# Side chains at an antibody interface with a peptidoglycan binding domain

The binder, an antibody Fv, covered a patch of helices and loops on a peptidoglycan binding domain-containing protein from Actinomycetes. This surface set aromatic and aliphatic side chains beside a loop bearing both positive and negative charge.

Target sequence: MERVAGDTAAPAPRPSATAPATSAPSAPARVPAEEGFLREGDSGPEVAELQERLLRIPDVYRSGAPDGRYDATLSAAVARFQLWYGVRGDETGVYGDDTRFALESRTGRPEG

Starting design: VH: QVQLVQSGAEVKKPGSSVKVSCKASGYTFVDDWISWVRQAPGQGLEYLGYILPYDDHTNYNDKFKGRVTITADKSTSTAYMELSSLRSEDTAVYYCARVILGYDFDDGYVWGQGTMVTVSS VL: DVVMTQSPLSLPVTLGQPASISCRSSQSPVSKVLKNLLYWFQQRPGQSPRRLIYKISERASGVPDRFSGSGSGTDFTLKISRVEAEDVGVYYCMQMWQFPPTFGQGTKLEIK

In silico complex, binder last:
């Protein structure tokens, strides 16, 4: 299925029986793509960037804050984004490659 | 005073199209999703699709895909639903609804008053 | 599509007595994060629907505390502890954990 924008960026979903094969706030460095999956329990500037992007999308993370903590509220917000934007390649509530591609395509680069 | 005010009733012939409007007021239009739902006389509710005016993202129930188009005009804070190739079974009241996705909803959830569309020869 | 099946479809109730409406889904939610996207709506005669219950059991603002929702898995229930005359109307459950959202057939509550 063609992604929104279609041409850029996040890689195709990987088959996942093995730990498969690829990016905060504008702080020092983004987590590499293959280590960029974020999930409940994670924290740091990459989580804060996710939160800031979700806050730009109406109604998916309205009560949230970019505090850098991936809690149950953020997991639910990621899941709502995935549902309403038709993102199917990641585990529900987990910010993987397909979800990142969809969200970054709609929110552009981090802005400060 | 969030309000959704829909266009008036329509009588249509089979094979034609109808476009129902839904004018929003009392909130920032791009901030919330607009869904469309219909109810045939004496029947239950059936979901058609939604739009997020923020980025014009839409999704449609496959039952209506190819016949339904949902759009929004940010300058007038108005959403539209167009249903083409009308049949008699499309006779229904069509509702728009403001949907707050992903929140612990308390209030602010509102439906339009409904638009009766009658399809008859 | 997830099929939502309500029971009963017609519910005559004596004023002041309890009422209970069942809603059963054909599928469980795929994810624990989206499992709670189950709603109840009330449609009084001649009116648009209004939300009664969201997230399985949370009452919307302005809804009397005689209304309560419960359930898990595929089985959900709306209860009215003491039916009042203003409760006449049709009640719908709706799931939003899988697109498209789908409604039960409706339960018509009447005072006998």
């Amino acid at each position: 299925m063609e992604r929104v924008a279609g041409d850029t960026a996040a890689p195709a979903p990987r088959p996942s029986a093995t730990a498969p094969a690829t990016s905060a706030p504008s702080a020092p460095a983004r987590v590499p793509a293959e280590e960029g999956f974020l999930r409940e329990g994670d924290s740091g500037p990459e989580v804060a960037e996710l939160q800031e992007r979700l806050l730009r999308i109406p109604d998916v993370y309205r009560s949230g804050a970019p505090d850098g903590r991936y809690d149950a509220t953020l997991s639910a917000a990621v899941a709502r984004f995935q549902l309403w934007y038709g993102v199917r390649g990641d585990e529900t509530g987990v910010y993987g490659d397909d979800t990142r591609f969809a969200l970054e395509s709609r929110t552009g680069r981090p802005e400060g | 005073q969030v309000q959704l005010v829909q266009s008036g009733a329509e009588v249509k012939k089979p094979g034609s199209s109808v476009k129902v409007s839904c004018k929003a007021s009392g909130y920032t239009f791009v901030d919330d999703w607009i869904s469309w739902v219909r109810q045939a006389p004496g029947q239950g509710l059936e979901y058609l699709g939604y739009i997020l005016p923020y980025d014009d993202h839409t999704n449609y129930n496959d039952k209506f895909k190819g016949r339904v188009t949902i759009t929004a005009d940010k300058s007038t804070s108005t959403a539209y639903m167009e249903l083409s190739s009308l049949r008699s079974e499309d006779t229904a009241v069509y509702y728009c609804a403001r949907v707050i996705l992903g929140y612990d909803f308390d209030d602010g959830y509102v439906w339009g008053q409904g638009t009766m569309v009658t399809v008859s020869s | 599509d997830v099929v939502m099946t309500q029971s009963p479809l017609s519910l005559p109730v004596t004023l002041g007595q309890p009422a209970s409406i069942s809603c059963r889904s054909s599928q469980s939610p795929v994810s624990k994060v989206l499992k709670n996207l189950l709603y109840w709506f009330q449609q009084r005669p001649g009116q648009s629907p209004r939300r009664l219950i969201y997230k399985i059991s949370e009452r919307a603002s302005g809804v009397p505390d005689r209304f309560s929702g419960s359930g898990s898995g595929t089985d959900f229930t709306l209860k009215i502890s003491r039916v009042e005359a203003e409760d006449v109307g049709v009640y719908y459950c709706m799931q939003m954990w899988q697109f498209p959202p789908t409604f039960g057939q409706g339960t018509k509550l009447e005072i006998k």

All structures and binding effects here were computed, and none was measured. Binder residues carry H: for the heavy chain or L: for the light chain, and target residues have no prefix. Numbering is sequential along each chain.

At the start, the heavy chain covered P58, D59, R62, W84 and Y85, while the light chain lay against A76, A79, L83, W84 and T92. Each mutant was built on and compared with the working design, meaning the best one so far.

## 1. Positions H:31, H:101 and L:33

Applied to the starting design, D to Y at position H:31, L to R at position H:101 and V to I at position L:33 strongly disfavored predicted binding. H:L101, in CDR-H3, had rested against D59 and W84, L:V33 had met A76 and A79, and H:D31 had only grazed P58 and D59. The mutant could not be placed reliably. Charge beside W84 may have been costly, but no replacement was tested alone.

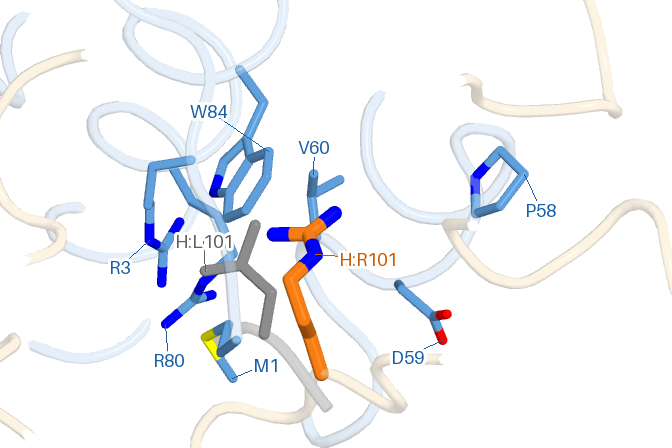
L to R at position H:101, with the old side chain gray, the new one orange and target residues, including D59, R80 and W84, blue. Here and below, any dashes link polar atoms that lie close in one sampled model; the discussion ignores those that don't recur across predictions.

## 2. Positions H:54 and H:103

Per the model, binding moved downward after Y to R at both positions H:54 and H:103. H:Y54 had leaned on P58 and hydrogen-bonded to the R56 backbone, while H:Y103 had covered D59, Y61 and R62 and bonded to the R62 backbone. No dependable pose emerged. Flexible arginine may be a poor substitute for a ring that both packs and positions a hydroxyl.

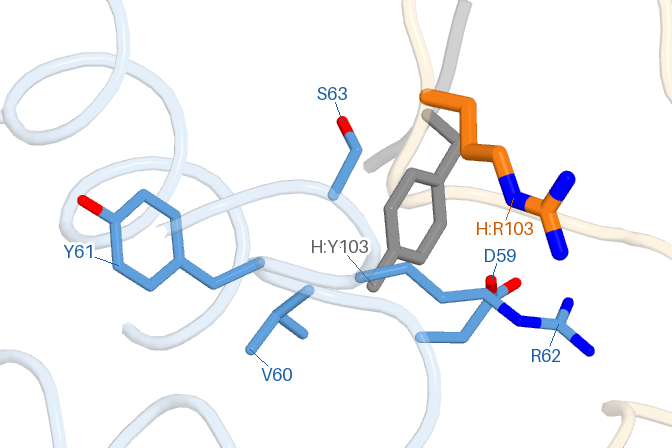
Y to R at position H:103, with D59, Y61 and R62.

## 3. Positions L:31, L:34 and L:96

With S to E at position L:31, L to S at position L:34 and M to L at position L:96, the target was expected to be held far more weakly. L:S31 had touched T92, L:L34 had spanned A79, L83 and T92, and L:M96 had met W84. Losing leucine's nonpolar bulk was one plausible cause, although the new geometry was uncertain.

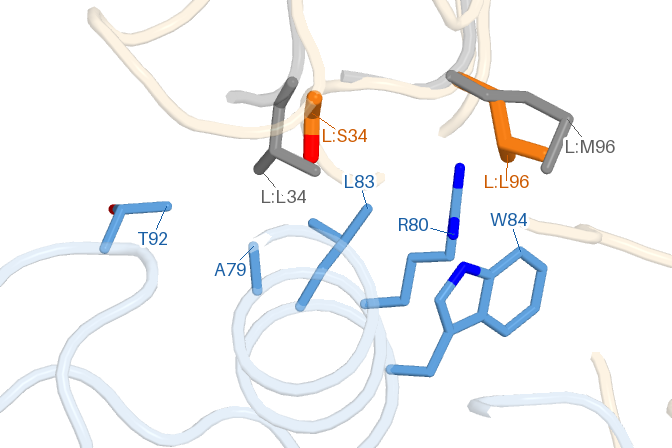
L to S at position L:34 and M to L at position L:96, overlaid on the earlier pose, with A79, L83 and W84.

## 4. Positions H:54 and H:55

Assessed with Y to D at position H:54 and D to Y at position H:55, the modelled binder fell far short of the working design. In CDR-H2, H:D55 had formed a salt bridge with R106 and a hydrogen bond with Y85. No convincing pose resulted, but the swap presumably separated the acid from R106 and the ring from P58.

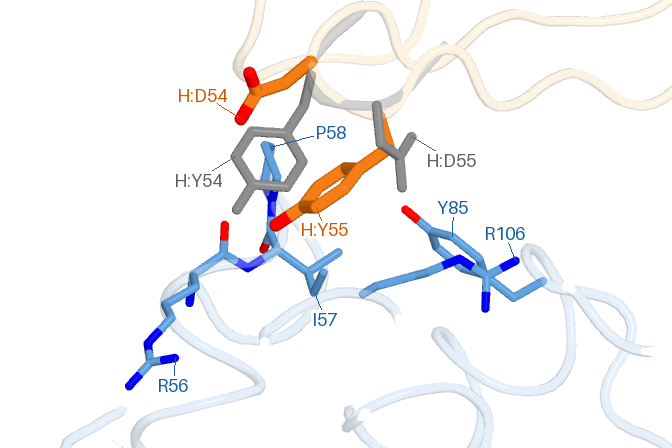
Y to D at position H:54 and D to Y at position H:55, overlaid on the earlier pose, with P58, Y85 and R106.

## 5. Position H:105

Applied alone, F to Y at position H:105 disfavored predicted binding. This CDR-H3 phenylalanine had no lasting target contact, and the mutant's placement was uncertain, so the contacts did not explain the cost of the hydroxyl.

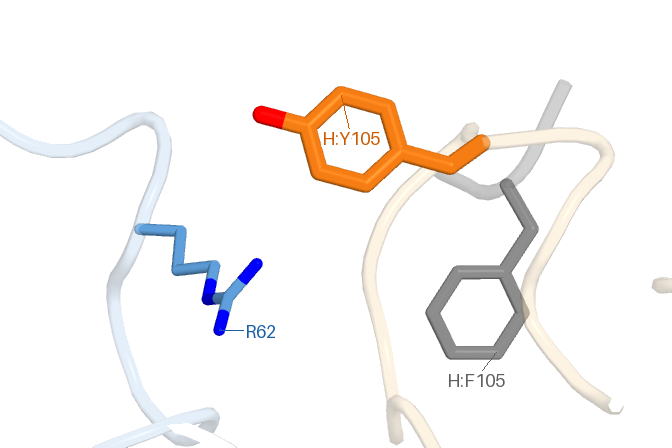
F to Y at position H:105, with R62.

## 6. Positions H:31 and L:37

Computed binding declined after D to I at position H:31 and L to N at position L:37. H:D31 had lain at the fringe of P58 and D59, and L:L37 had no steady partner on the target. With no reliable pose for the mutant, the cause remained open.

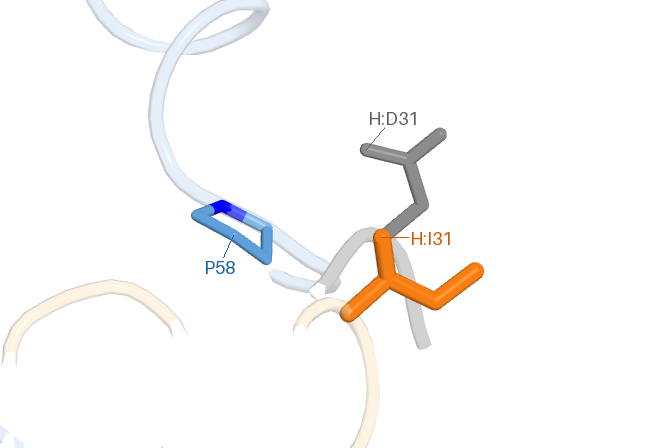
D to I at position H:31, with P58.

## 7. Position H:102

With G to D at position H:102, the target was predicted to be held more tightly. The CDR-H3 glycine had made no stable contact. Aspartate formed a salt bridge with R80, packed against R62 and R80, and hydrogen-bonded to the backbones of R62 and S63, while its own backbone bonded to that of D59.

As the pose shifted, H:D107 gained a salt bridge with R62, H:I100 met R62, and H:L101 gained a backbone hydrogen bond with D59. An acid between two arginines probably anchored the loop. The replacement was carried forward.

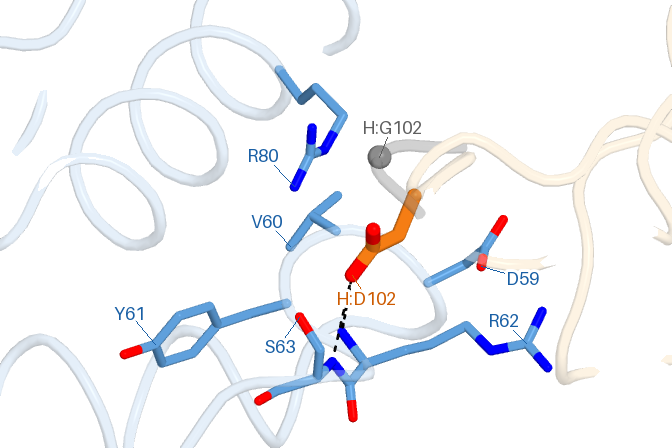
G to D at position H:102, with D59, R62, S63 and R80.

## 8. Position L:37

Assessed with L to R at position L:37, the binder greatly underperformed the working design in the model. The CDR-L1 leucine had no persistent target contact, and the mutant had no trustworthy pose. Repulsion from nearby R80 was possible, but the contacts gave no answer.

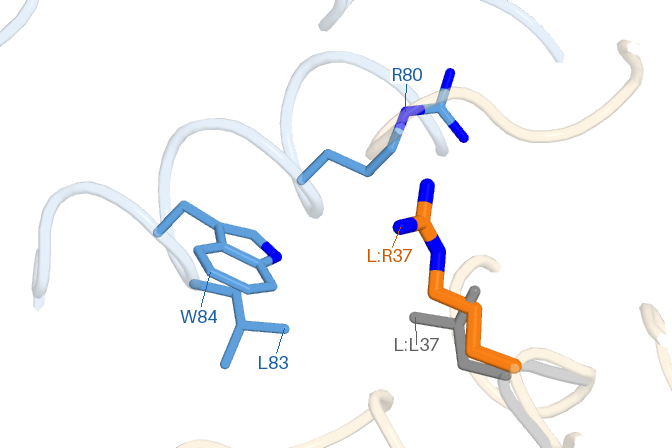
L to R at position L:37, overlaid on the earlier pose, with R80, L83 and W84.

## 9. Position L:96

By itself, M to L at position L:96 was about neutral for predicted binding. Both side chains lay against W84, suggesting that either nonpolar residue could serve at this CDR-L3 site. This pointed toward the other replacements in mutant 3, although the background differed. Methionine stayed.

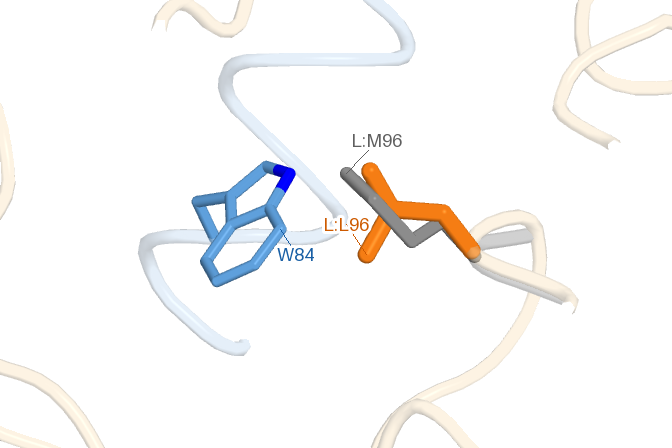
M to L at position L:96, with W84.

## 10. Position L:33

Per the model, binding moved upward after V to Y at position L:33. In the working design, this CDR-L1 valine had touched only A79. Tyrosine stretched across S75, A76 and G93 and hydrogen-bonded to E40. Those small residues probably left room for a broad ring with a polar tip. The pose shifted and H:D102 lost its bond to S63, but the mutant became the working design.

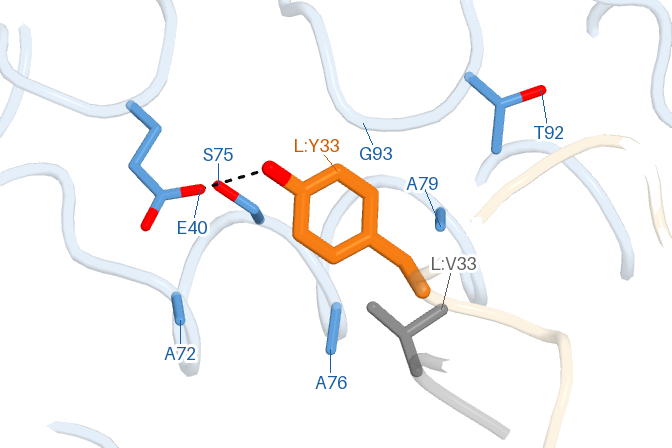
V to Y at position L:33, with E40, S75, A76 and G93.

## 11. Positions H:35 and H:55

Adopting S to Y at position H:35 and D to E at position H:55 was expected to weaken the hold on the target. Neither residue at H:35 made steady contact. H:E55 kept the hydrogen bond to Y85 and packed against it, but lost the R106 salt bridge, while H:D32 gained one with R62. The longer acid may have fitted poorly, or the bulky tyrosine may have disturbed the binder itself.

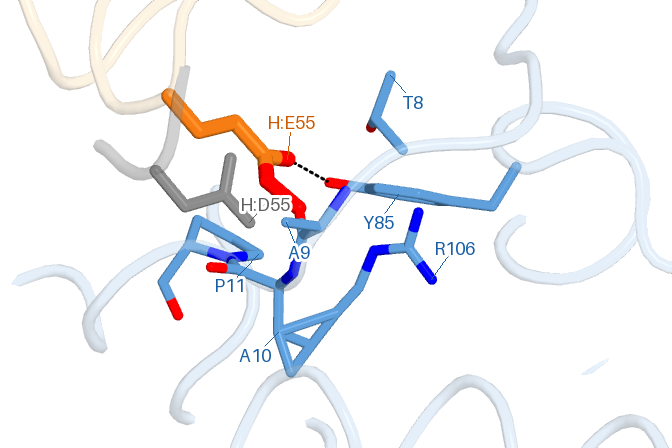
D to E at position H:55, with Y85 and R106.

## 12. Positions H:101 and L:96

Modelled with L to E at position H:101 and M to L at position L:96, the binder underperformed the working design. H:E101 merely brushed D59, giving up leucine's backbone hydrogen bond and W84 packing, and L:L96 only skimmed L83 and W84. In the shifted pose, H:D102 lost its backbone bond with D59 and its packing against R80. Since the L:96 replacement had been neutral alone, the likelier cause was placing an acid beside D59.

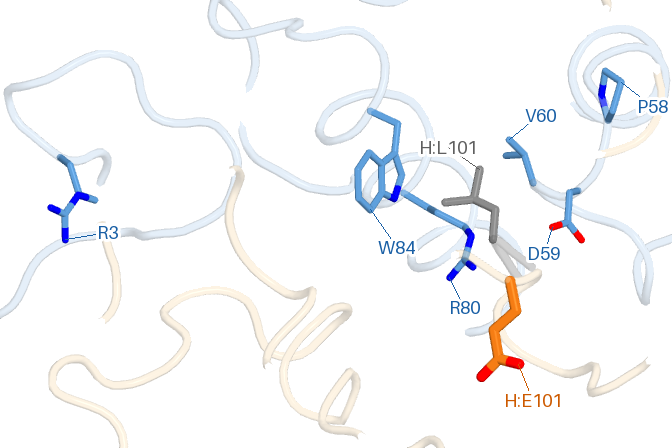
L to E at position H:101, with D59, R80 and W84.

## 13. Positions H:100 and L:37

Together, I to H at position H:100 and L to W at position L:37 disfavored computed binding. Both sites had been largely idle, yet histidine hydrogen-bonded to D59 and tryptophan reached R80, L83 and W84. The pose moved, R62 traded its salt bridge with H:D107 for one with H:D32, and H:F105 left S63. The added contacts apparently did not repay the rearrangement.

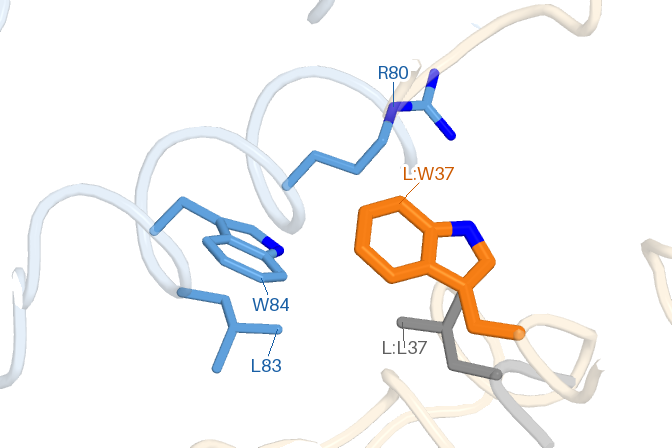
L to W at position L:37, with R80, L83 and W84.

## 14. Positions H:33, H:105 and L:99

Predicted binding rose after W to A at position H:33, F to Y at position H:105 and F to L at position L:99. H:A33 kept contact with W84 but released Y85, H:Y105 kept R62 but released S63, and L:L99 settled against L83, which phenylalanine had only grazed. In the shifted pose, H:L52 moved from P58 onto W84 and Y85.

Smaller side chains may have let the target helix seat better, though no single replacement could be credited. All three were kept, including the tyrosine that had been unfavorable alone in mutant 5.

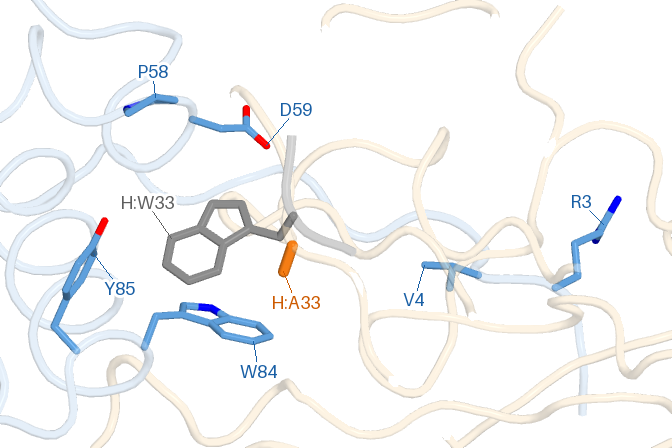
W to A at position H:33, with P58, W84 and Y85.

## 15. Positions H:50 and H:101

With Y to R at position H:50 and L to H at position H:101, the predicted hold on the target became much weaker. Both original residues had pressed against W84. H:Y50 had also bonded to its backbone, and H:L101 had touched D59 and V60. The mutant could not be positioned with confidence, but more polar neighbors plausibly suited the W84 ring less well.

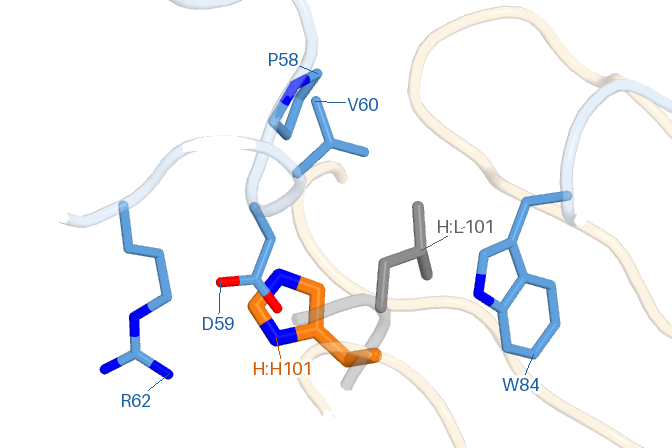
L to H at position H:101, overlaid on the earlier pose, with D59, V60 and W84.

## 16. Positions H:32 and H:100

Assessed with D to Y at position H:32 and I to S at position H:100, the modelled binder outperformed the working design. H:D32, in CDR-H1, had put negative charge near D59, whereas tyrosine hydrogen-bonded to R62. H:I100 had scarcely reached D59 and R62, whereas serine bonded to both. H:L101 gained packing against R80 and L83, while H:D102 lost its packing against D59. Reduced repulsion and new hydrogen bonds may both have helped, and the pair was kept.

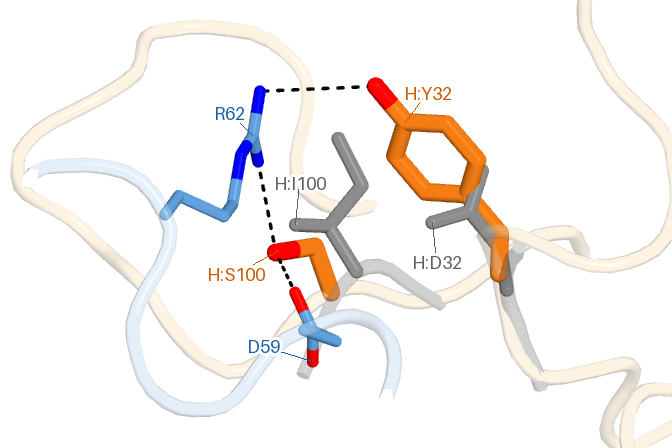
D to Y at position H:32 and I to S at position H:100, with D59 and R62.

## What the predictions favored

The best design combined mutants 7, 10, 14 and 16. It ranked far above the start in predicted binding, and its interface was modelled with confidence.

Final design: VH: QVQLVQSGAEVKKPGSSVKVSCKASGYTFVDYAISWVRQAPGQGLEYLGYILPYDDHTNYNDKFKGRVTITADKSTSTAYMELSSLRSEDTAVYYCARVSLDYDYDDGYVWGQGTMVTVSS VL: DVVMTQSPLSLPVTLGQPASISCRSSQSPVSKYLKNLLYWFQQRPGQSPRRLIYKISERASGVPDRFSGSGSGTDFTLKISRVEAEDVGVYYCMQMWQLPPTFGQGTKLEIK

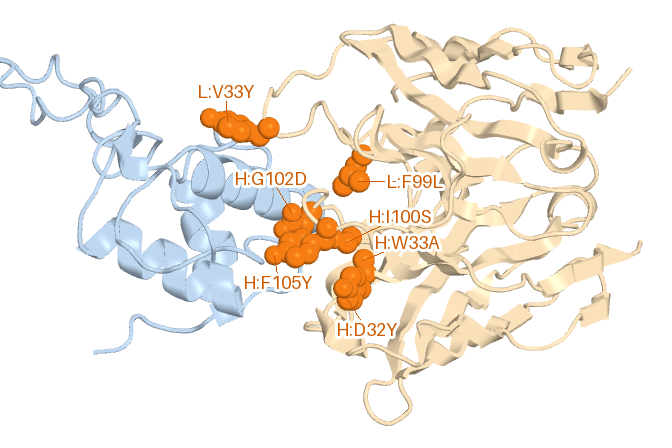
The whole final complex, with the target pale blue, the binder pale orange and side chains that differ from the start as orange spheres.

Around D59, R62 and R80, the predictions favored acids paired with arginines: H:D102 with R80, supported by H:D107 with R62. Near D59 they preferred neutral hydroxyl side chains at H:32 and H:100, tested only as a pair.

Around L83, W84 and Y85, they favored modest nonpolar side chains at H:33, H:52, H:101, L:96 and L:99. Tyrosines at H:50 and H:54 bonded to the target backbone, and a short acid at H:55 met R106. On the light-chain side, they favored tyrosine at L:33 reaching E40, with L:L34 covering A79 and L83.

They disfavored every mutant that put a charged or polar residue at H:101, replaced L:L37, altered H:Y54 or H:D55, or introduced arginine. Most of those replacements came in combinations, so they mark choices to avoid without establishing individual causes.